# Fitting a two-helix minibinder to ribosomal protein uL22

A tyrosine sits at the heart of this binding site, with a leucine and a valine beside it and charged side chains around them. The target is bacterial uL22, a protein of the large ribosomal subunit.

Target sequence: MEAICRARYLKISQKKMIRFINVVRGRRLDLVLEYLDTLPHKGAKYLAKALRSAYANLVNNKGSKAKMSEVFVKDIAVNQAFSLKRVMPRARGSADIIRRRFCSLYVVVSDELNSVKG

The starting design is a 71-residue minibinder: SSREARRQAALRALRASIEELMAPISIEVRRLVAEESDGSPEEIEAHAQRIIQRVREGSERIYRRTEAELQ

All structures and outcomes here are computed, so experiments might tell a different story.

At the start, the binder lays two helices across the target's V23, L31 and that tyrosine, Y35. Each round makes substitutions in the current lead, the best design so far.

## Round 1: E35Y and G58N

The binder's E35, on helix 1, forms a salt bridge with target R19, while G58, on helix 2, grazes target E34. After these substitutions, the interface is predicted to be less stable.

N58 gains a hydrogen bond to target T38, but the new tyrosine finds no lasting partner. Losing the charge pair may outweigh that gain, and the starting design stays.

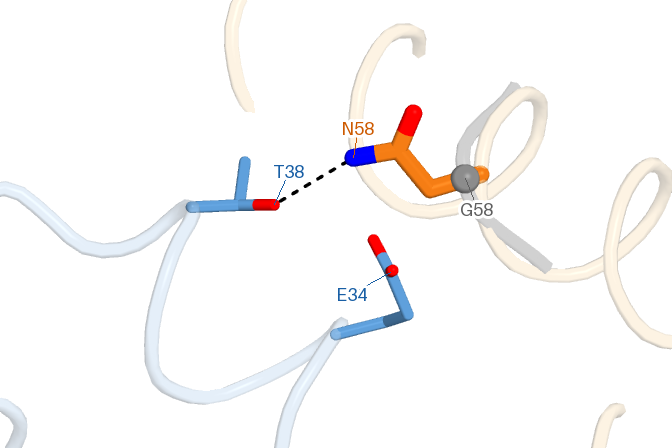
G58N beside target E34 and T38, with the old side chain in gray, the new one in orange and target residues in blue. Only one of the repeated predictions is pictured each time, with dashes for its possible hydrogen bonds; only those that persist from model to model count as bonds in the text.

## Round 2: S17Q and I18L

On helix 1, S17 hydrogen-bonds to target R27 and I18 rests against target L31. The variant's computed affinity declines relative to the current lead.

L18 still meets L31, but Q17 only brushes R27, and binder L14 loses target R28. Those weakened contacts may explain the decline.

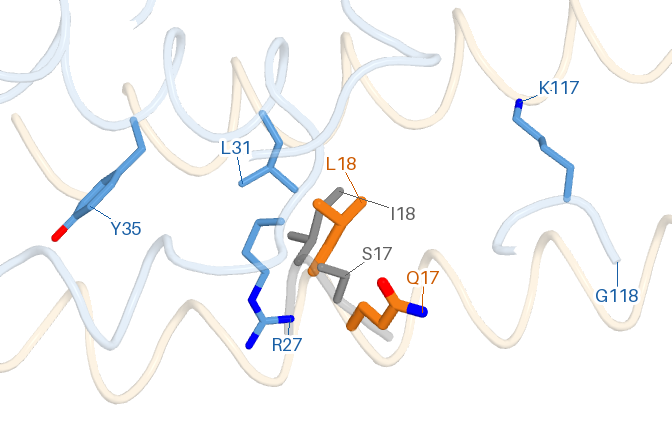
S17Q and I18L near target R27, L31 and Y35.

## Round 3: L21F and R31A

On helix 1, L21 nestles among target V23, R27, L31 and Y35, while R31 sits near the target's likewise positive R19. In the model, this pair seems to help binding, and both substitutions are carried forward.

F21 keeps the same neighbors and A31 hardly reaches R19, though binder S17 loses its hydrogen bond. Less charge repulsion, fuller hydrophobic packing or both could be responsible.

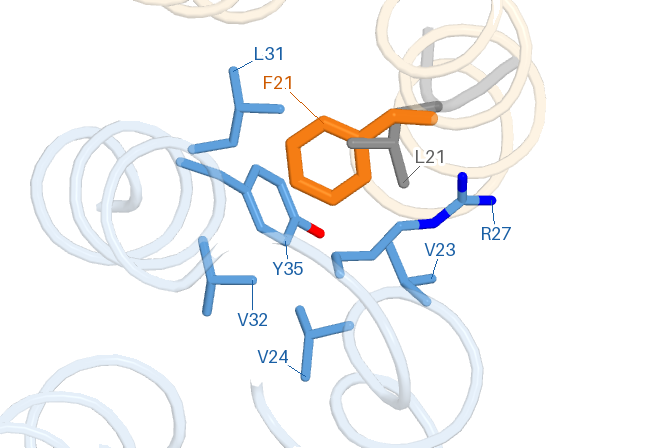
L21F among target V23, R27, L31 and Y35.

## Round 4: E35G and I62W

Binder E35 pairs with target R19, and I62, on helix 2, lies against target D30, L31 and E34. Bearing these substitutions, the binder is predicted to bind far less strongly.

No reliable bound arrangement emerges. Glycine removes a charge and tends to loosen helices, while tryptophan may be too large for its slot.

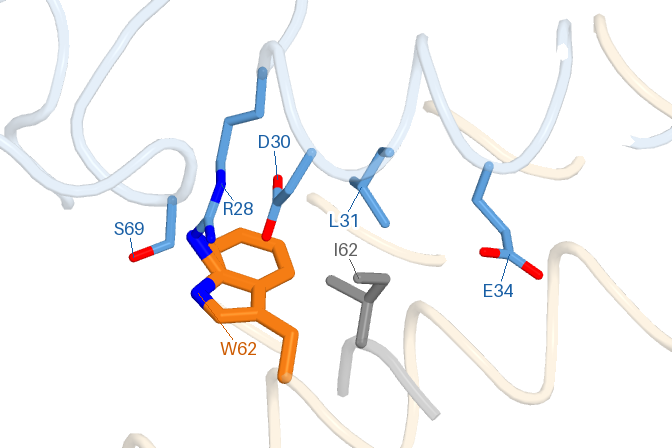
I62W near target D30, L31 and E34.

## Round 5: L32F and E35L

On helix 1, L32 touches target H41 and E35 bridges to target R19. The computed verdict on this change is strongly destabilizing for binding.

F32 reaches target P40 as well as H41, but L35 makes no stable contact. The missing salt bridge is again a suspect, although the larger ring may share the blame.

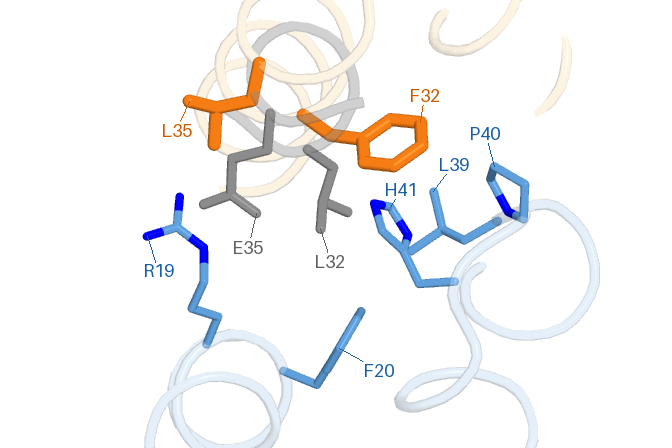
L32F and E35L near target R19, P40 and H41.

## Round 6: S17E and A31E

Binder S17 now only skims target R27 and L31, and A31 skims target R19. The modelled interface after both substitutions is about as stable as before, so neither is kept.

E17 leans on target L31 and E31 forms a salt bridge with R19. An exposed charge pair may gain little over leaving both partners in water.

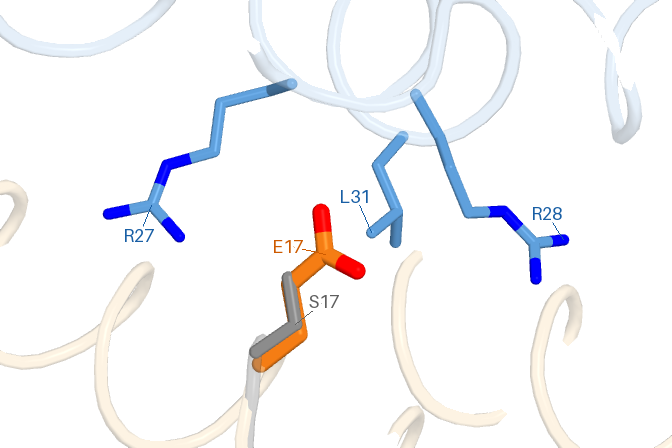
S17E beside target R27, R28 and L31.

## Round 7: I25V and T66I

I25, on helix 1, contacts target V23 and Y35, while T66, on helix 2, hydrogen-bonds to target R28. In silico, affinity improves, and this variant becomes the current lead.

V25 retains Y35, and I66 lightly touches target R28 and S69. Binder E20 loses its salt bridge to target R27, and F21 loses target V23. These thinner contacts do not explain the gain.

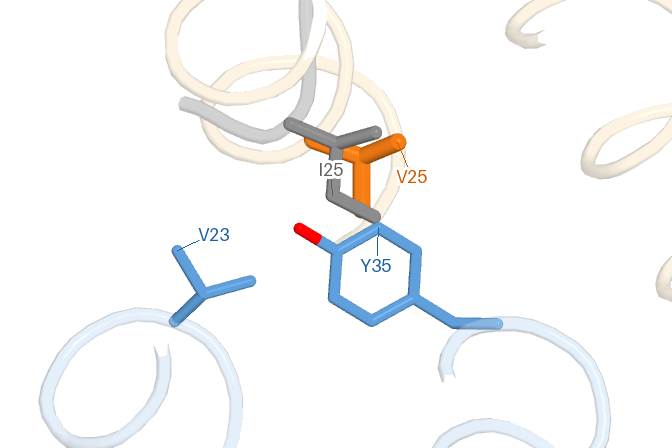
I25V beside target V23 and Y35.

## Round 8: F21M and S59L

Binder F21 sits against target R27, L31 and Y35, while S59, on helix 2, scarcely reaches L31. The pair seems to help predicted binding, and both substitutions join the current lead.

M21 recovers target V23, and L59 packs against target L31 and E34. Binder L14, P24 and E28 gain packing, while R54 loses its packing on target T38 and E69 its bridge to target K67. A flexible methionine and a larger hydrophobic residue at 59 may together cover the patch better.

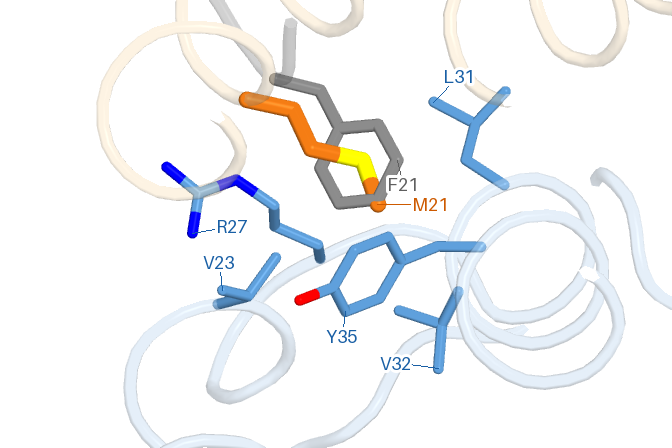
F21M among target V23, R27, L31 and Y35.

## Round 9: I18Y and P24V

On helix 1, I18 meets target L31 and P24 meets target V23. With these substitutions, the binder is expected to hold the target much less strongly.

V24 still touches V23, but Y18 has no steady partner. The tyrosine may fit poorly beside L31, and replacing proline could alter the shape of the helix.

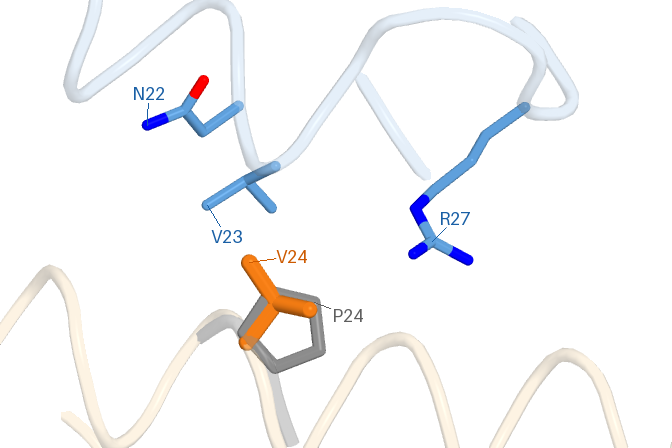
P24V near target N22, V23 and R27.

## Round 10: E36M and I62W

E36, on helix 1, makes a salt bridge to target K16 and a hydrogen bond to target H41. Binder I62 contacts target D30, L31 and E34. The predicted verdict is heavily destabilizing.

The binder cannot be placed with confidence. Methionine cannot supply glutamate's charge, and the recurrence of this result with W62 suggests crowding, though neither effect is isolated.

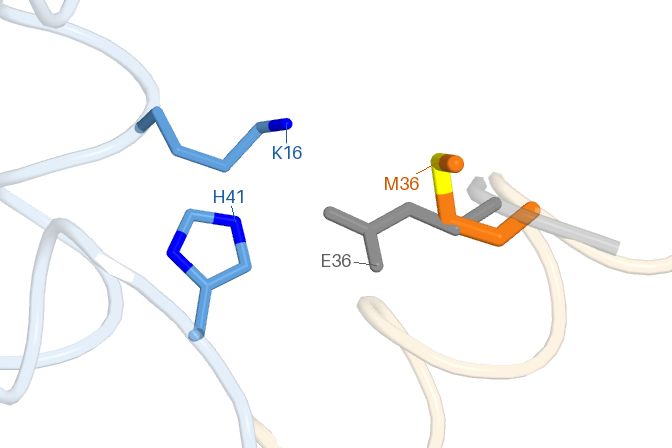
E36M near target K16 and H41, with the variant laid onto the earlier design's pose.

## Round 11: M21Y and G58Y

Binder M21 lies among target V23, R27, L31 and Y35, and G58 just brushes target E34. The interface after these substitutions is predicted to be far less stable.

The modelled placement is too uncertain to yield contacts. Phenylalanine was accommodated at 21, so the added hydroxyl or the bulk at 58 seems a likelier problem than a ring at 21 as such.

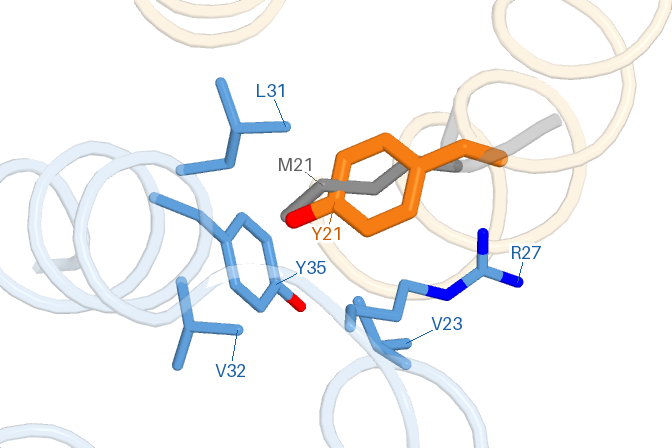
M21Y with target V23, R27, L31 and Y35.

## Round 12: E28Y and V55I

E28, on helix 1, bridges to target R19, hydrogen-bonds to target N22 and touches target V23. V55, on helix 2, rests on target Y35 and T38. Computed affinity falls below that of the current lead.

I55 keeps the same partners. Y28 lies against target R19 and F20 without the polar bonds, and binder A31 and L32 lose their packing there. The ring may be displacing useful neighbors.

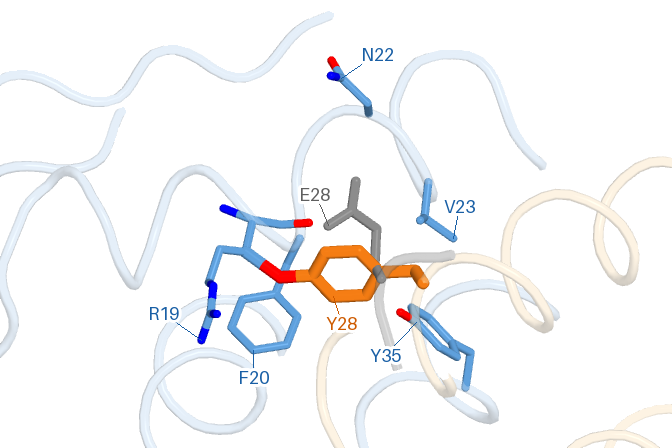
E28Y near target R19, F20, N22 and V23.

## Round 13: A31Y and I51W

Binder A31 contacts target R19, and I51, on helix 2, contacts target P40. In the model, this pair seems to hurt binding badly.

W51 stays on P40, Y31 finds no lasting contact, and the binder shifts. New polar bonds form to target R27 and Y35, but I18 and M21 lose packing and E28 loses its bond to target N22. The added bulk plausibly forces a poorer fit.

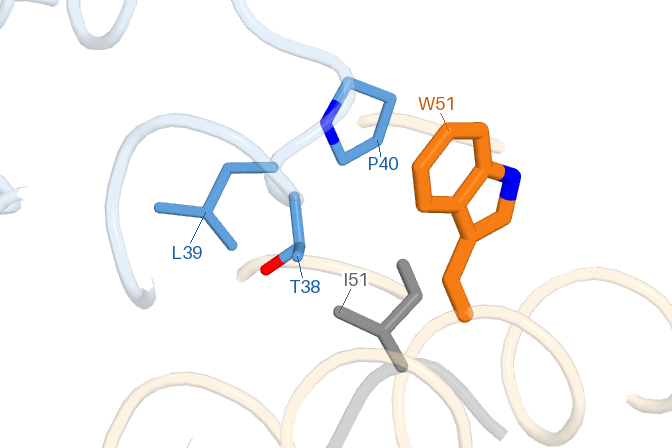
I51W beside target T38, L39 and P40.

## Round 14: E20I and V29M

Both helix 1 residues make only glancing contact, E20 with target R27 and V29 with target Y35 and L39. Carrying these substitutions, the binder is predicted to bind far more weakly.

The replacements also touch only lightly, while binder A31 loses target R19 and E36 loses its bridge to target K16. An indirect disturbance is possible, but the local contacts do not explain so large a drop.

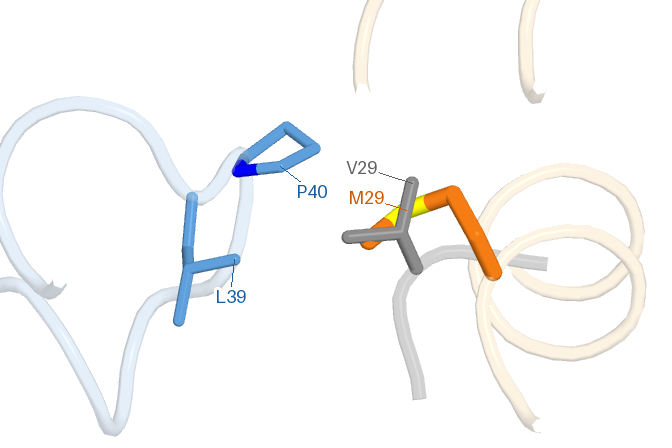
V29M near target L39 and P40, with the old binder laid onto the new pose.

## Round 15: M21R and E36V

Binder M21 covers the hydrophobic center, and E36 engages target K16 and H41. The change is computed to be severely destabilizing for binding.

No trustworthy complex results. Arginine would bring positive charge into a greasy patch beside target R27, and valine would give up E36's polar bonds. Either could be costly.

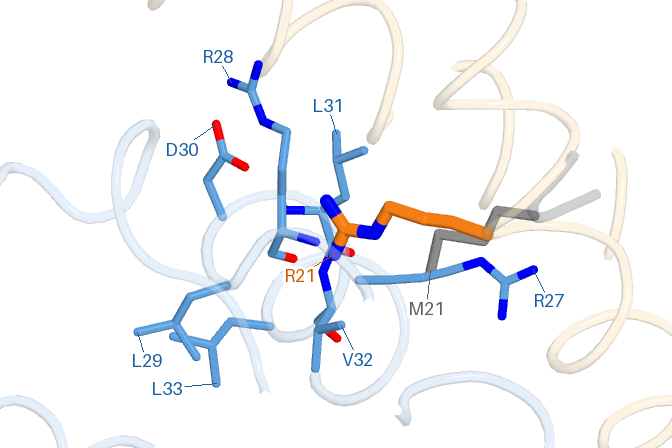
M21R near target R27, L31 and V32, with the variant laid onto the earlier design's pose.

## Round 16: S17W and L59M

Binder S17 grazes target L31, while L59 sits against target L31 and E34. After these substitutions, the modelled interface is much less stable.

W17 packs against target R27 and L31, and M59 moves to target Y35. Binder L14 loses L31, and E28 loses target N22. The tryptophan's new contacts may come at the expense of better ones.

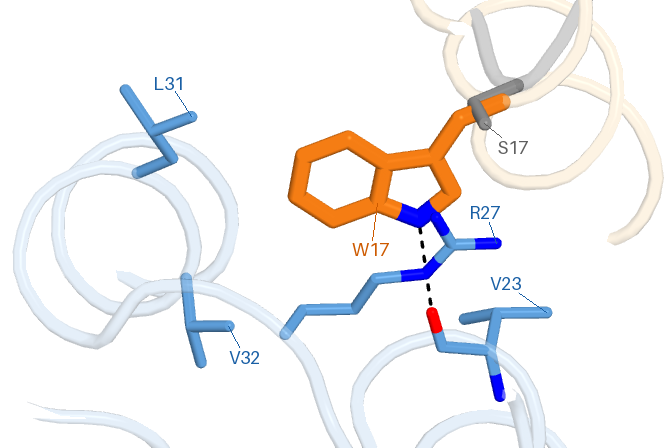
S17W near target R27 and L31, with the old binder laid onto the new pose.

## Round 17: E20I and E35N

Binder E20 is at the edge of target R27's reach, and E35 now bridges to both K16 and R19 of the target. In silico, affinity drops steeply relative to the current lead.

The bound position is unresolved. Both substitutions remove negative charge near positive target residues, which probably weakens the attraction.

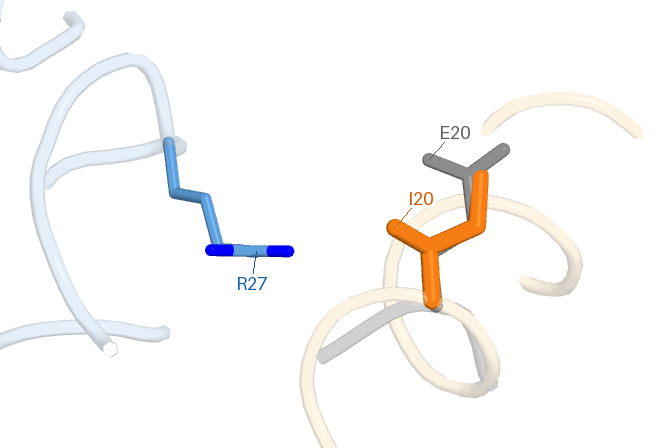
E20I beside target R27, with the variant laid onto the earlier design's pose.

## Round 18: S2R and M21L

S2, at the start of helix 1, has no regular target contact, while M21 touches target V23, R27, L31 and Y35. The pair seems neutral for predicted binding and is not kept.

R2 is similarly unengaged. L21 retains only R27 and L31, and binder E28 and A31 lose some contacts. Leucine appears to serve about as well as methionine, hinting that S59L mattered in round 8.

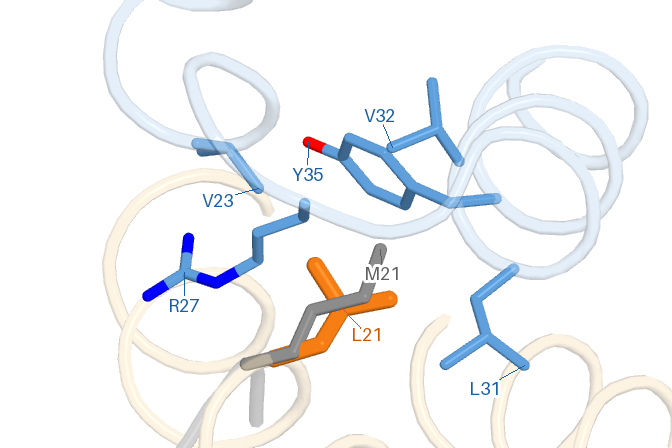
M21L among target V23, R27, L31 and Y35.

## Round 19: E20D and R54Y

Binder E20 brushes target R27, and R54, on helix 2, brushes target T38. The computed verdict is neutral for binding, so the current lead stands.

D20 forms a salt bridge with R27, while Y54 remains marginal. As in round 6, an extra charge pair brings no clear benefit, perhaps because water competes for it.

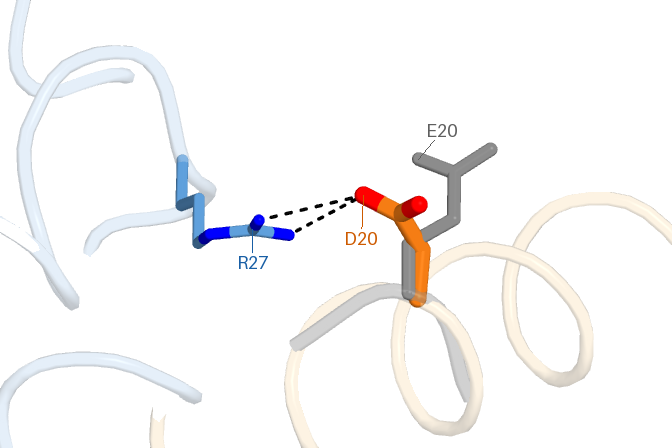
E20D beside target R27.

## The final design

The best design comes from round 8. It carries L21M, I25V, R31A, S59L and T66I, has a confidently modelled interface, and is predicted to bind far better than the start.

Final sequence: SSREARRQAALRALRASIEEMMAPVSIEVRALVAEESDGSPEEIEAHAQRIIQRVREGLERIYRRIEAELQ

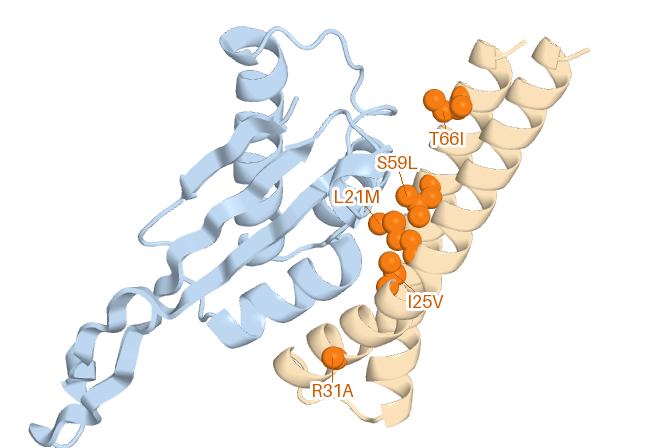
The final complex, with the target in pale blue, the binder in pale orange and side chains that differ from the start as orange spheres.

## What this target wants

The predictions favor moderately sized hydrophobic side chains over the target's V23, L31 and Y35. The binder supplies L14, I18, M21, P24 and V25 from helix 1, and V55, L59 and I62 from helix 2, with I51 resting on target P40. At position 21, methionine and leucine both appear suitable.

Beside that patch, they favor acidic residues at binder positions 28, 35 and 36, facing target K16, R19, N22 and H41. Every variant that replaces one of these glutamates fares worse. Binder R61 complements target E34, and alanine or glutamate at 31 avoids a like charge beside target R19.

Because the substitutions come in pairs, individual blame remains an inference. Still, the predictions argue against large aromatics at binder positions 17, 18, 31, 51, 58 and 62, arginine or tyrosine at 21, and isoleucine in place of the acid at 20. They favor a snug aliphatic center with its neighboring salt bridges intact.